# Fitting a minibinder to a FabA-like domain

Alanine, glycine and proline offer a binder little to grip, and this site on a FabA-like domain protein from Prevotellaceae was rich in them. The problem was to cover a largely nonpolar surface with an 84-residue minibinder. All structures and effects described here are a model's predictions, plausible but never measured.

Target sequence: MKLKDNFYTIENATHDADNHVFDVRLNPSHAIYAAHFPDNPITPGACTLQMVGELTEEVAAKPLQLACAKNVKYLAPLTPMATPCPTFALNIRQETNSWLVKAEVKNGEQVFAKLSLVYE

Starting binder: SRAKQEEFLSKMLAIVEDLLKNGFNPNSEKEKEELKKRLMEVMGYTEEMGELMAFLVVIIIRLIRMQGATDVESVLRDMFGIPN

Predicted structure:
Amino acid sequence: MKLKDNFYTIENATHDADNHVFDVRLNPSHAIYAAHFPDNPITPGACTLQMVGELTEEVAAKPLQLACAKNVKYLAPLTPMATPCPTFALNIRQETNSWLVKAEVKNGEQVFAKLSLVYE
Amino acid sequence: SRAKQEEFLSKMLAIVEDLLKNGFNPNSEKEKEELKKRLMEVMGYTEEMGELMAFLVVIIIRLIRMQGATDVESVLRDMFGIPN
């Protein structure tokens, strides 16, 4: 299952060496928000994690599997009404058979999540 | 409402803890289908919502196991954006 083009769309992508910055648009009408929660829609942390994986696949140009979650911190609630267009700033380093990713999910100076992950 | 969030959490925590105890296999299509149907029954989800929430629960199970997390409630609060 993919969230891309359903739960979110990529509005802008900038790539500079290992740094990849994605501006995404969340879909506030998505069924996830209806279930979670109609009077207080909040982006599930599981969706944020899945989005980082999908954006990493955009860079790697192939399917990947999460192999390790070194650190995952959710620092503030990401709501589609207050922050319809968050930024996913990824540092991605490729090793022999793995992709080391540090991700920051933010809007301006506000940081919603910091993730340190390994994909294979 | 906060009451609805806590009710959701209580039901989801029971499901996730049971999956962890019973060695749920996130690579098994059969076990993922059973999880979807259980979510539909317990949470009152439609087929589409049950599939979506099963997908999220699989992510959560993988993460819990990767990190060796013991405070499952705390992980679920983070994964579903439910405050403490």

Mutations were always in the binder, and each variant was compared with the parent sequence, the best design up to that point.

## Helix 3 and its neighbours

The first variant had glutamate in place of Met49, which touched target Ala31 and Ala35, and phenylalanine in place of Leu63, which touched target Leu49. Predicted affinity improved, and both mutations were kept. Glu49 retained Ala35, while Phe63 reached target Ala69 and Val72. The ring may have covered these strand residues better, though neither mutation was tested alone.

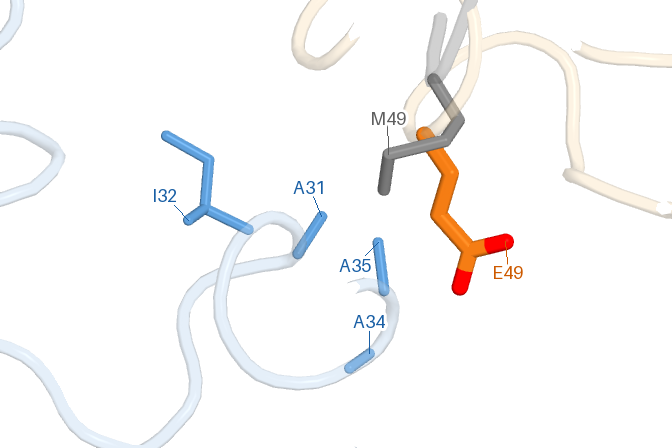
Glutamate (orange) in place of Met49 (gray), with target Ala31, Ile32, Ala34 and Ala35 (blue). Dashes in these pictures mark polar contacts in a single prediction; the discussion ignores those that don't recur across predictions.

Next came leucine in place of Gln5, which grazed target Phe37, and methionine in place of Phe55, which covered target Met1, Leu3 and Gln50. The computed outcome was negative for binding. Leu5 settled against Phe37, but Met55 held only Met1, perhaps a poor trade.

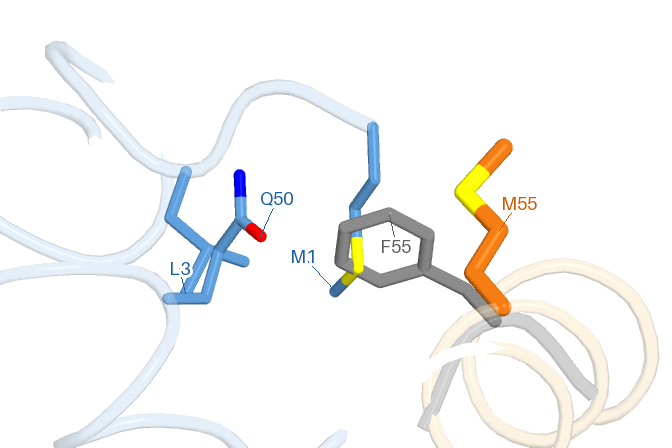
Methionine in place of Phe55, with target Met1, Leu3 and Gln50.

Aspartate in place of Glu49 and glutamine in place of Glu51 altered residues lying against target Ala35 and Met1, respectively. The modelled interface became much weaker. Gln51 kept its contact, but the shorter Asp49 scarcely reached the target, and binder Tyr45 and Glu48 lost target Ala35 and Ala31, suggesting that this edge had loosened.

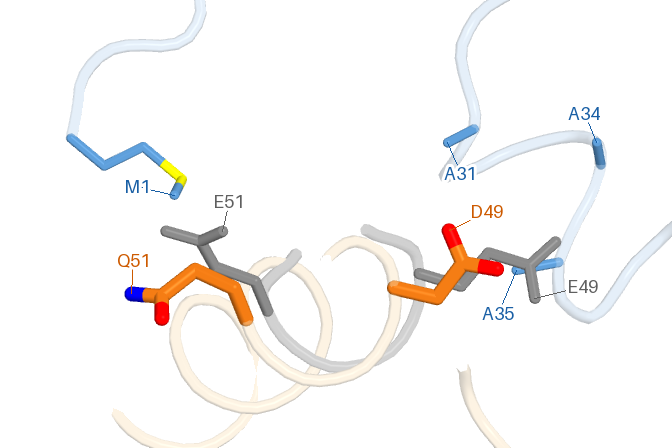
Aspartate in place of Glu49 and glutamine in place of Glu51, with target Met1, Ala31 and Ala35.

Another variant put isoleucine in place of Leu52, which met target Met1 and His30 through Ile32, and tyrosine in place of Met66, which lay along target Leu66 through Ala69. Predicted binding strength was far below the parent's. Ile52 lost Ala31, and Tyr66 kept only target Leu66. A rigid ring may have fitted that strand poorly.

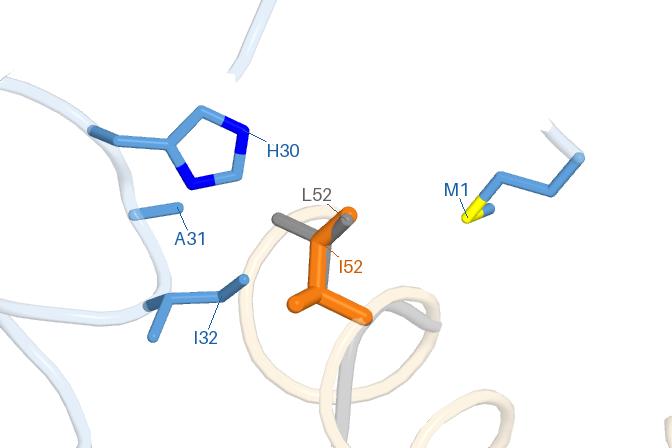
Isoleucine in place of Leu52, with target Met1, His30, Ala31 and Ile32.

## Helices 3 and 4 across the site

Isoleucine in place of the strand-facing Met66 was paired with phenylalanine in place of Met79, which touched target Gly45, Ala46 and Tyr74 and made a backbone hydrogen bond to Gly45. Modelled binding remained comparable, and the parent stood. Ile66 kept only target Leu66, while Phe79 preserved its contacts and added target Leu49, possibly compensating.

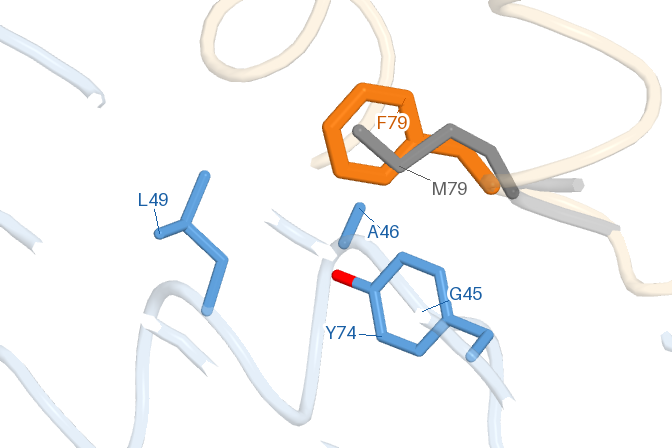
Phenylalanine in place of Met79, with target Gly45, Ala46, Leu49 and Tyr74.

Methionine in place of Phe55 returned with leucine in place of Met79, altering the contacts around target Leu3 and Gly45. Predicted affinity turned out lower. Met55 again lost target Leu3 and Gln50, and Leu79 exchanged packing against target Ala46 for a backbone hydrogen bond. Suspicion fell on Met55, common to two setbacks but never isolated.

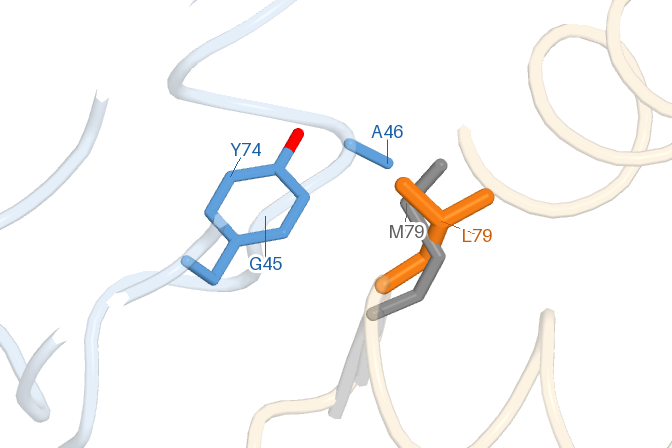
Leucine in place of Met79, with target Gly45, Ala46 and Tyr74.

Proline in place of Phe55 accompanied leucine in place of Ile59, which touched target Ala46 and shared target Gln50 with the ring. The pair sharply weakened predicted affinity. Pro55 reached only target Met1, and Leu59 shifted from Ala46 to target Leu49. Proline, lacking an amide hydrogen, probably strained helix 3.

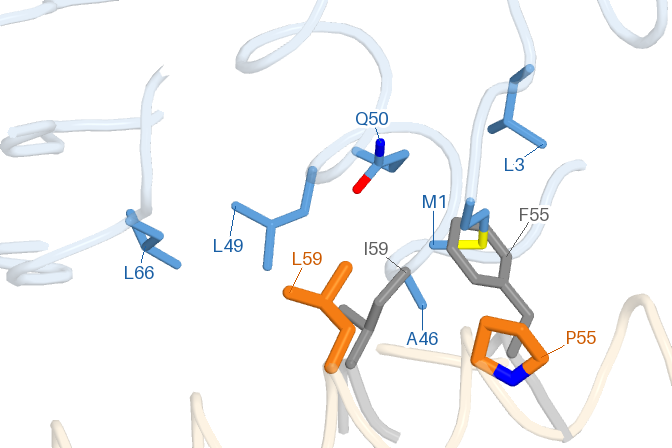
Proline in place of Phe55 and leucine in place of Ile59, with target Met1, Leu49 and Gln50.

Threonine in place of Met53, which rested on target Ala35, came with tyrosine in place of Leu56, which sat among target Ile32, Pro44, Ala46 and Cys47. The computed effect on binding was strongly negative. Thr53 only brushed Ala35, and Tyr56 lost Ala46. The tyrosine may have been too bulky, or the threonine too short and unfavorable in a helix.

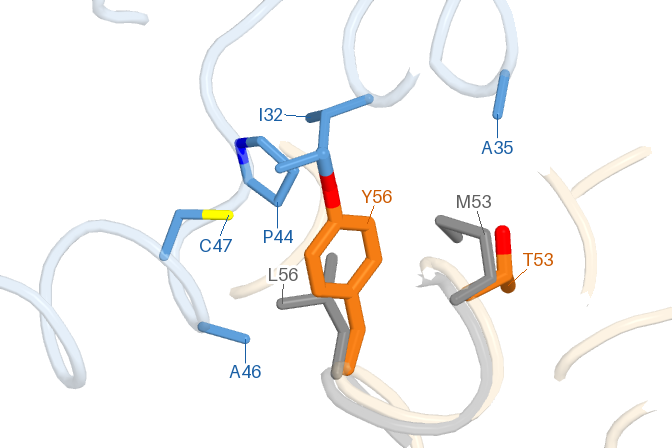
Threonine in place of Met53 and tyrosine in place of Leu56, with target Ile32, Ala35, Pro44 and Cys47.

Aspartate in place of Glu48, which touched target Ala31, was combined with glutamate in place of Met66, along the target strand. The predicted interface became far weaker. Asp48 made no lasting contact, and Glu66 held only target Ala67. Since isoleucine had been tolerated at position 66 despite reduced contact, burying a charge there was a plausible cost.

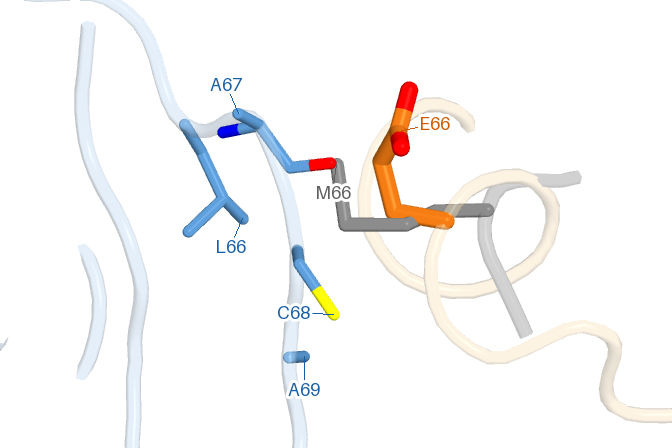
Glutamate in place of Met66, with target Leu66 through Ala69.

Leucine in place of Phe55 and phenylalanine in place of Met79 revisited the patches around target Leu3 and Gly45. Computed binding strength seemed level with the parent's, and neither mutation was kept. Leu55 touched only target Met1, while Phe79 again added target Leu49, perhaps offsetting the loss.

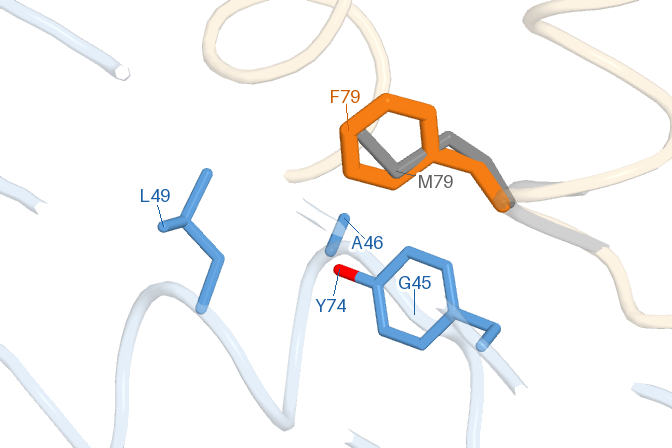
Phenylalanine in place of Met79, with target Gly45, Ala46, Leu49 and Tyr74.

## The C-terminal loop and the face of helix 3

Tyrosine went in place of Phe80, which leaned on target His36 and made a backbone hydrogen bond to it, and phenylalanine in place of Gly81, which hardly reached target Ile42. Predicted binding improved, and this variant became the parent sequence. Tyr80 kept the same interactions, while Phe81 spread over target Ile42, Tyr74, Ala76 and Pro77, probably burying nonpolar surface that glycine had left open.

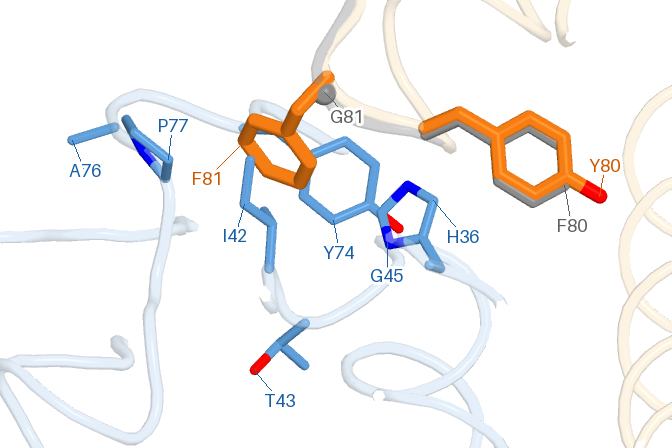
Tyrosine in place of Phe80 and phenylalanine in place of Gly81, with target His36, Ile42, Tyr74 and Pro77.

Tryptophan in place of Phe63, which touched target Ala69 and Val72, came with isoleucine in place of Gln67, which hydrogen-bonded to the Ala69 backbone. Predicted affinity was essentially unchanged. Trp63 added target Leu49, Leu66 and Leu117, but Ile67 lost the hydrogen bond, so the effects may have cancelled.

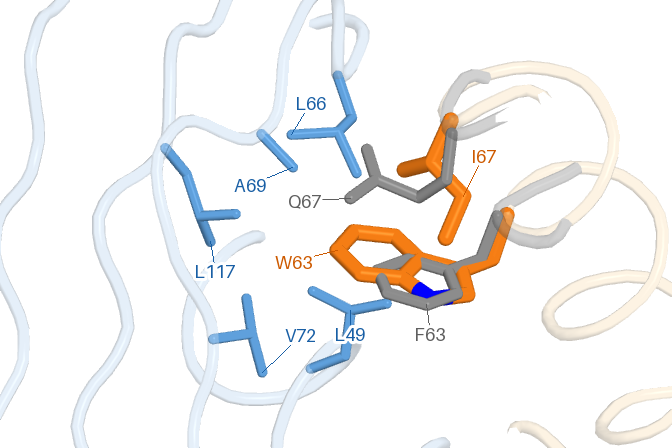
Tryptophan in place of Phe63 and isoleucine in place of Gln67, with target Leu49, Ala69 and Val72.

Arginine in place of Phe55 and valine in place of Phe81 removed the rings lying against target Leu3 and Tyr74, respectively. This left modelled affinity about where it was. Arg55 kept only target Met1, and Val81 touched target Ile42, Pro44 and Pro77. Apparently neither position required an aromatic residue.

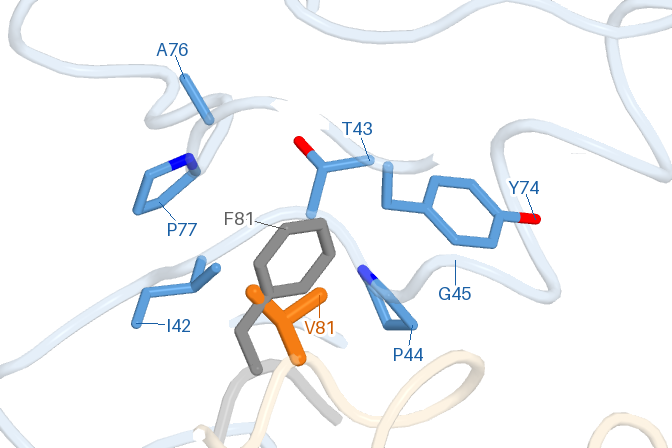
Valine in place of Phe81, with target Ile42, Pro44, Tyr74 and Pro77.

Phenylalanine in place of Tyr80, beside target His36, was tried with glutamine in place of Phe81, over the target's Ile42 patch. The computed outcome was flat for binding. Phe80 held His36, and Gln81 still reached target Ile42 and Tyr74, suggesting that even a polar side chain could provide useful cover.

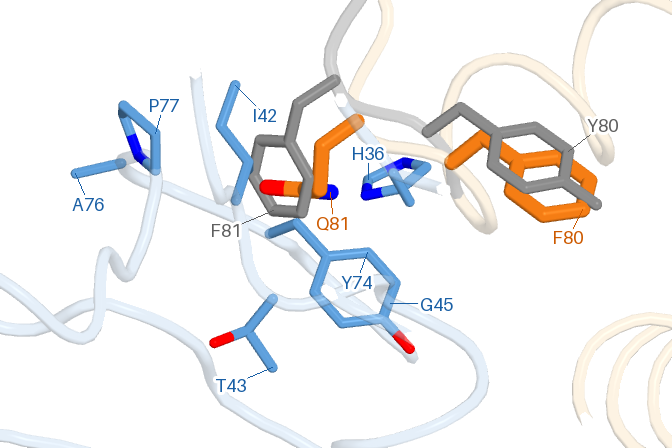
Phenylalanine in place of Tyr80 and glutamine in place of Phe81, with target His36, Ile42 and Tyr74.

Asparagine went in place of Leu52, which touched target His30 through Ile32, and lysine in place of Phe55, over target Met1, Leu3 and Gln50. Expected binding stayed comparable. Asn52 lost Ala31 and Lys55 kept only Met1, but binder Glu49 picked up target Ala31 and Ala35, possibly making up the difference.

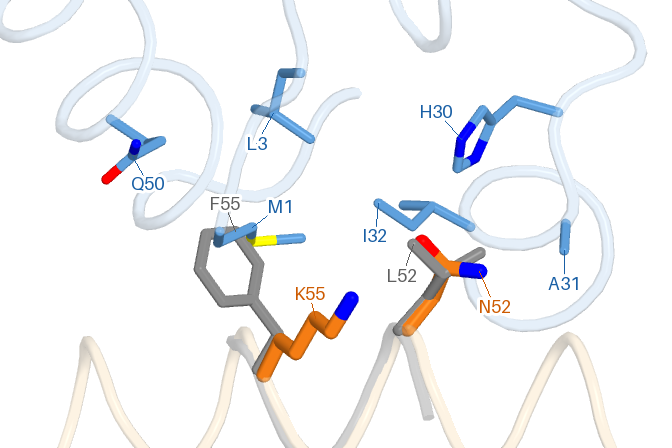
Asparagine in place of Leu52 and lysine in place of Phe55, with target Met1, His30 and Ile32.

Glycine in place of Leu52 and phenylalanine in place of Tyr80 changed residues facing target Ile32 and His36. The modelled interface became neither stronger nor weaker. Gly52 merely grazed Ile32, Phe80 held His36, and binder Glu49 gained target Ala31, Ala34 and Ala35. The leucine side chain thus appeared dispensable in this parent.

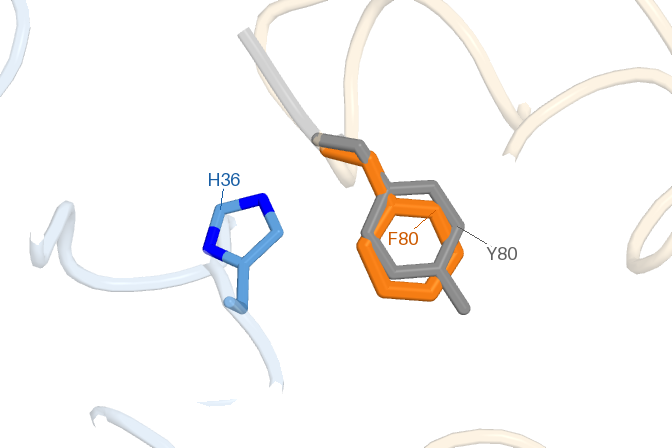
Phenylalanine in place of Tyr80, with target His36.

## The rim of the interface

One variant carried glutamate in place of both Tyr45 and Ile82, loop residues resting on target Ala35 and Phe37, respectively. Predicted binding deteriorated severely. Glu45 scarcely met Ala35, Glu82 moved to target Ile42, and binder Phe8 also lost Phe37. Carboxylates were probably poor partners for these nonpolar patches, although either mutation could have dominated.

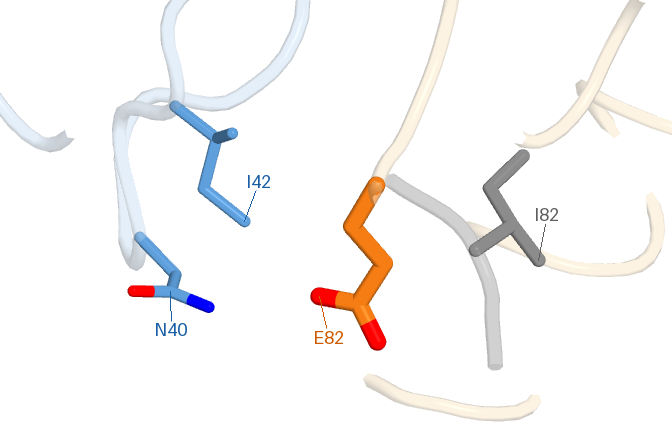
Glutamate in place of Ile82, with target Asn40 and Ile42 and the old binder laid onto the new pose.

Methionine in place of Gln67, the hydrogen-bond partner of target Ala69, accompanied phenylalanine in place of Tyr80, against target His36. Computed affinity turned out much the same. Met67 lay against Ala69, and Phe80 added target Pro44. Nonpolar contact may have substituted for the hydrogen bond.

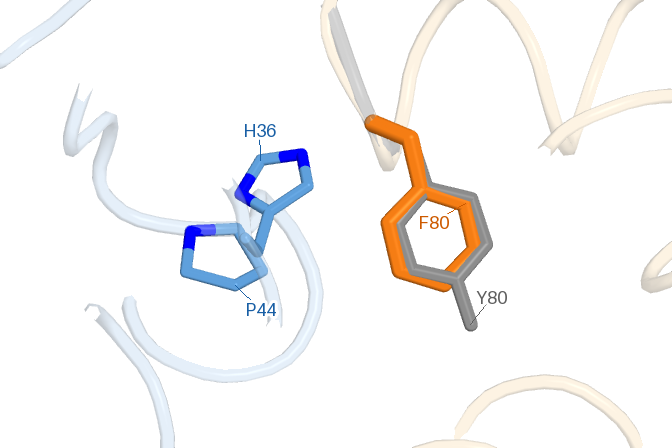
Phenylalanine in place of Tyr80, with target His36 and Pro44.

Isoleucine in place of Phe55, which covered target Met1, Leu3 and Gln50, came with threonine in place of Ile82, which touched target Phe37. The pair weakened predicted affinity. Ile55 kept only Met1, and Thr82 left Phe37 for target Pro77. Similar losses at position 55 had sometimes been tolerated, so leaving Phe37 plausibly contributed.

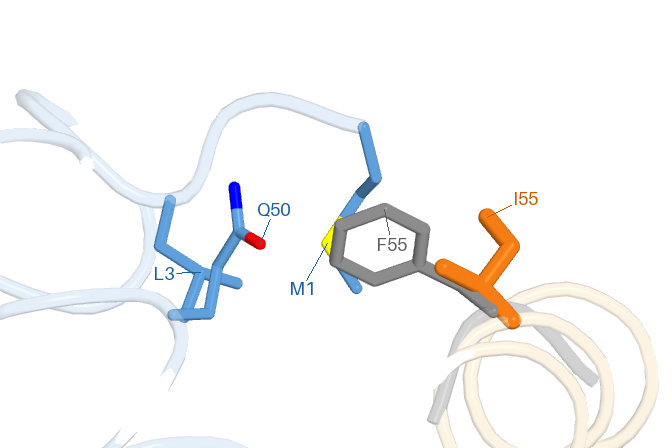
Isoleucine in place of Phe55, with target Met1, Leu3 and Gln50.

## The whole interface

The best design carried Glu49, Phe63, Tyr80 and Phe81. It was predicted to bind far better than the starting binder, with a confidently modelled interface.

Final binder: SRAKQEEFLSKMLAIVEDLLKNGFNPNSEKEKEELKKRLMEVMGYTEEEGELMAFLVVIIIRFIRMQGATDVESVLRDMYFIPN

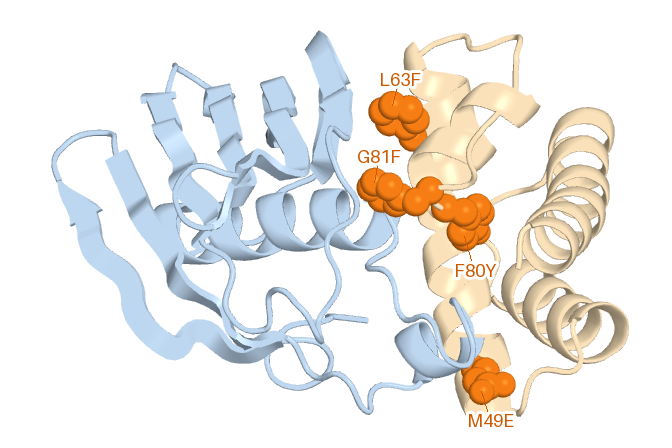
The final complex, with the target pale blue, the binder pale orange and the mutated side chains as orange spheres.

The predictions favored a nonpolar face on binder helix 3, with Leu56 and Ile59 around target Ala46, and an aromatic residue at 63 and methionine or isoleucine at 66 against the target strands. On helix 4, methionine or phenylalanine at 79 and phenylalanine or tyrosine at 80 preserved backbone hydrogen bonds to target Gly45 and His36. The following loop fared best with a side chain at 81 reaching target Ile42, whether phenylalanine, valine or glutamine, and with isoleucine at 82 against target Phe37. Near target Ala31 and Ala35, the predictions favored keeping binder Tyr45, Glu48, Glu49 and Met53.

Binder positions 52, 55 and 67 accepted some quite different residues. The features to avoid, each inferred from paired mutations, were proline within helix 3, methionine at 55, tyrosine at 56 or 66, shortened side chains at 48, 49 or 53, and glutamate at 45, 66 or 82, where the target presented nonpolar surface.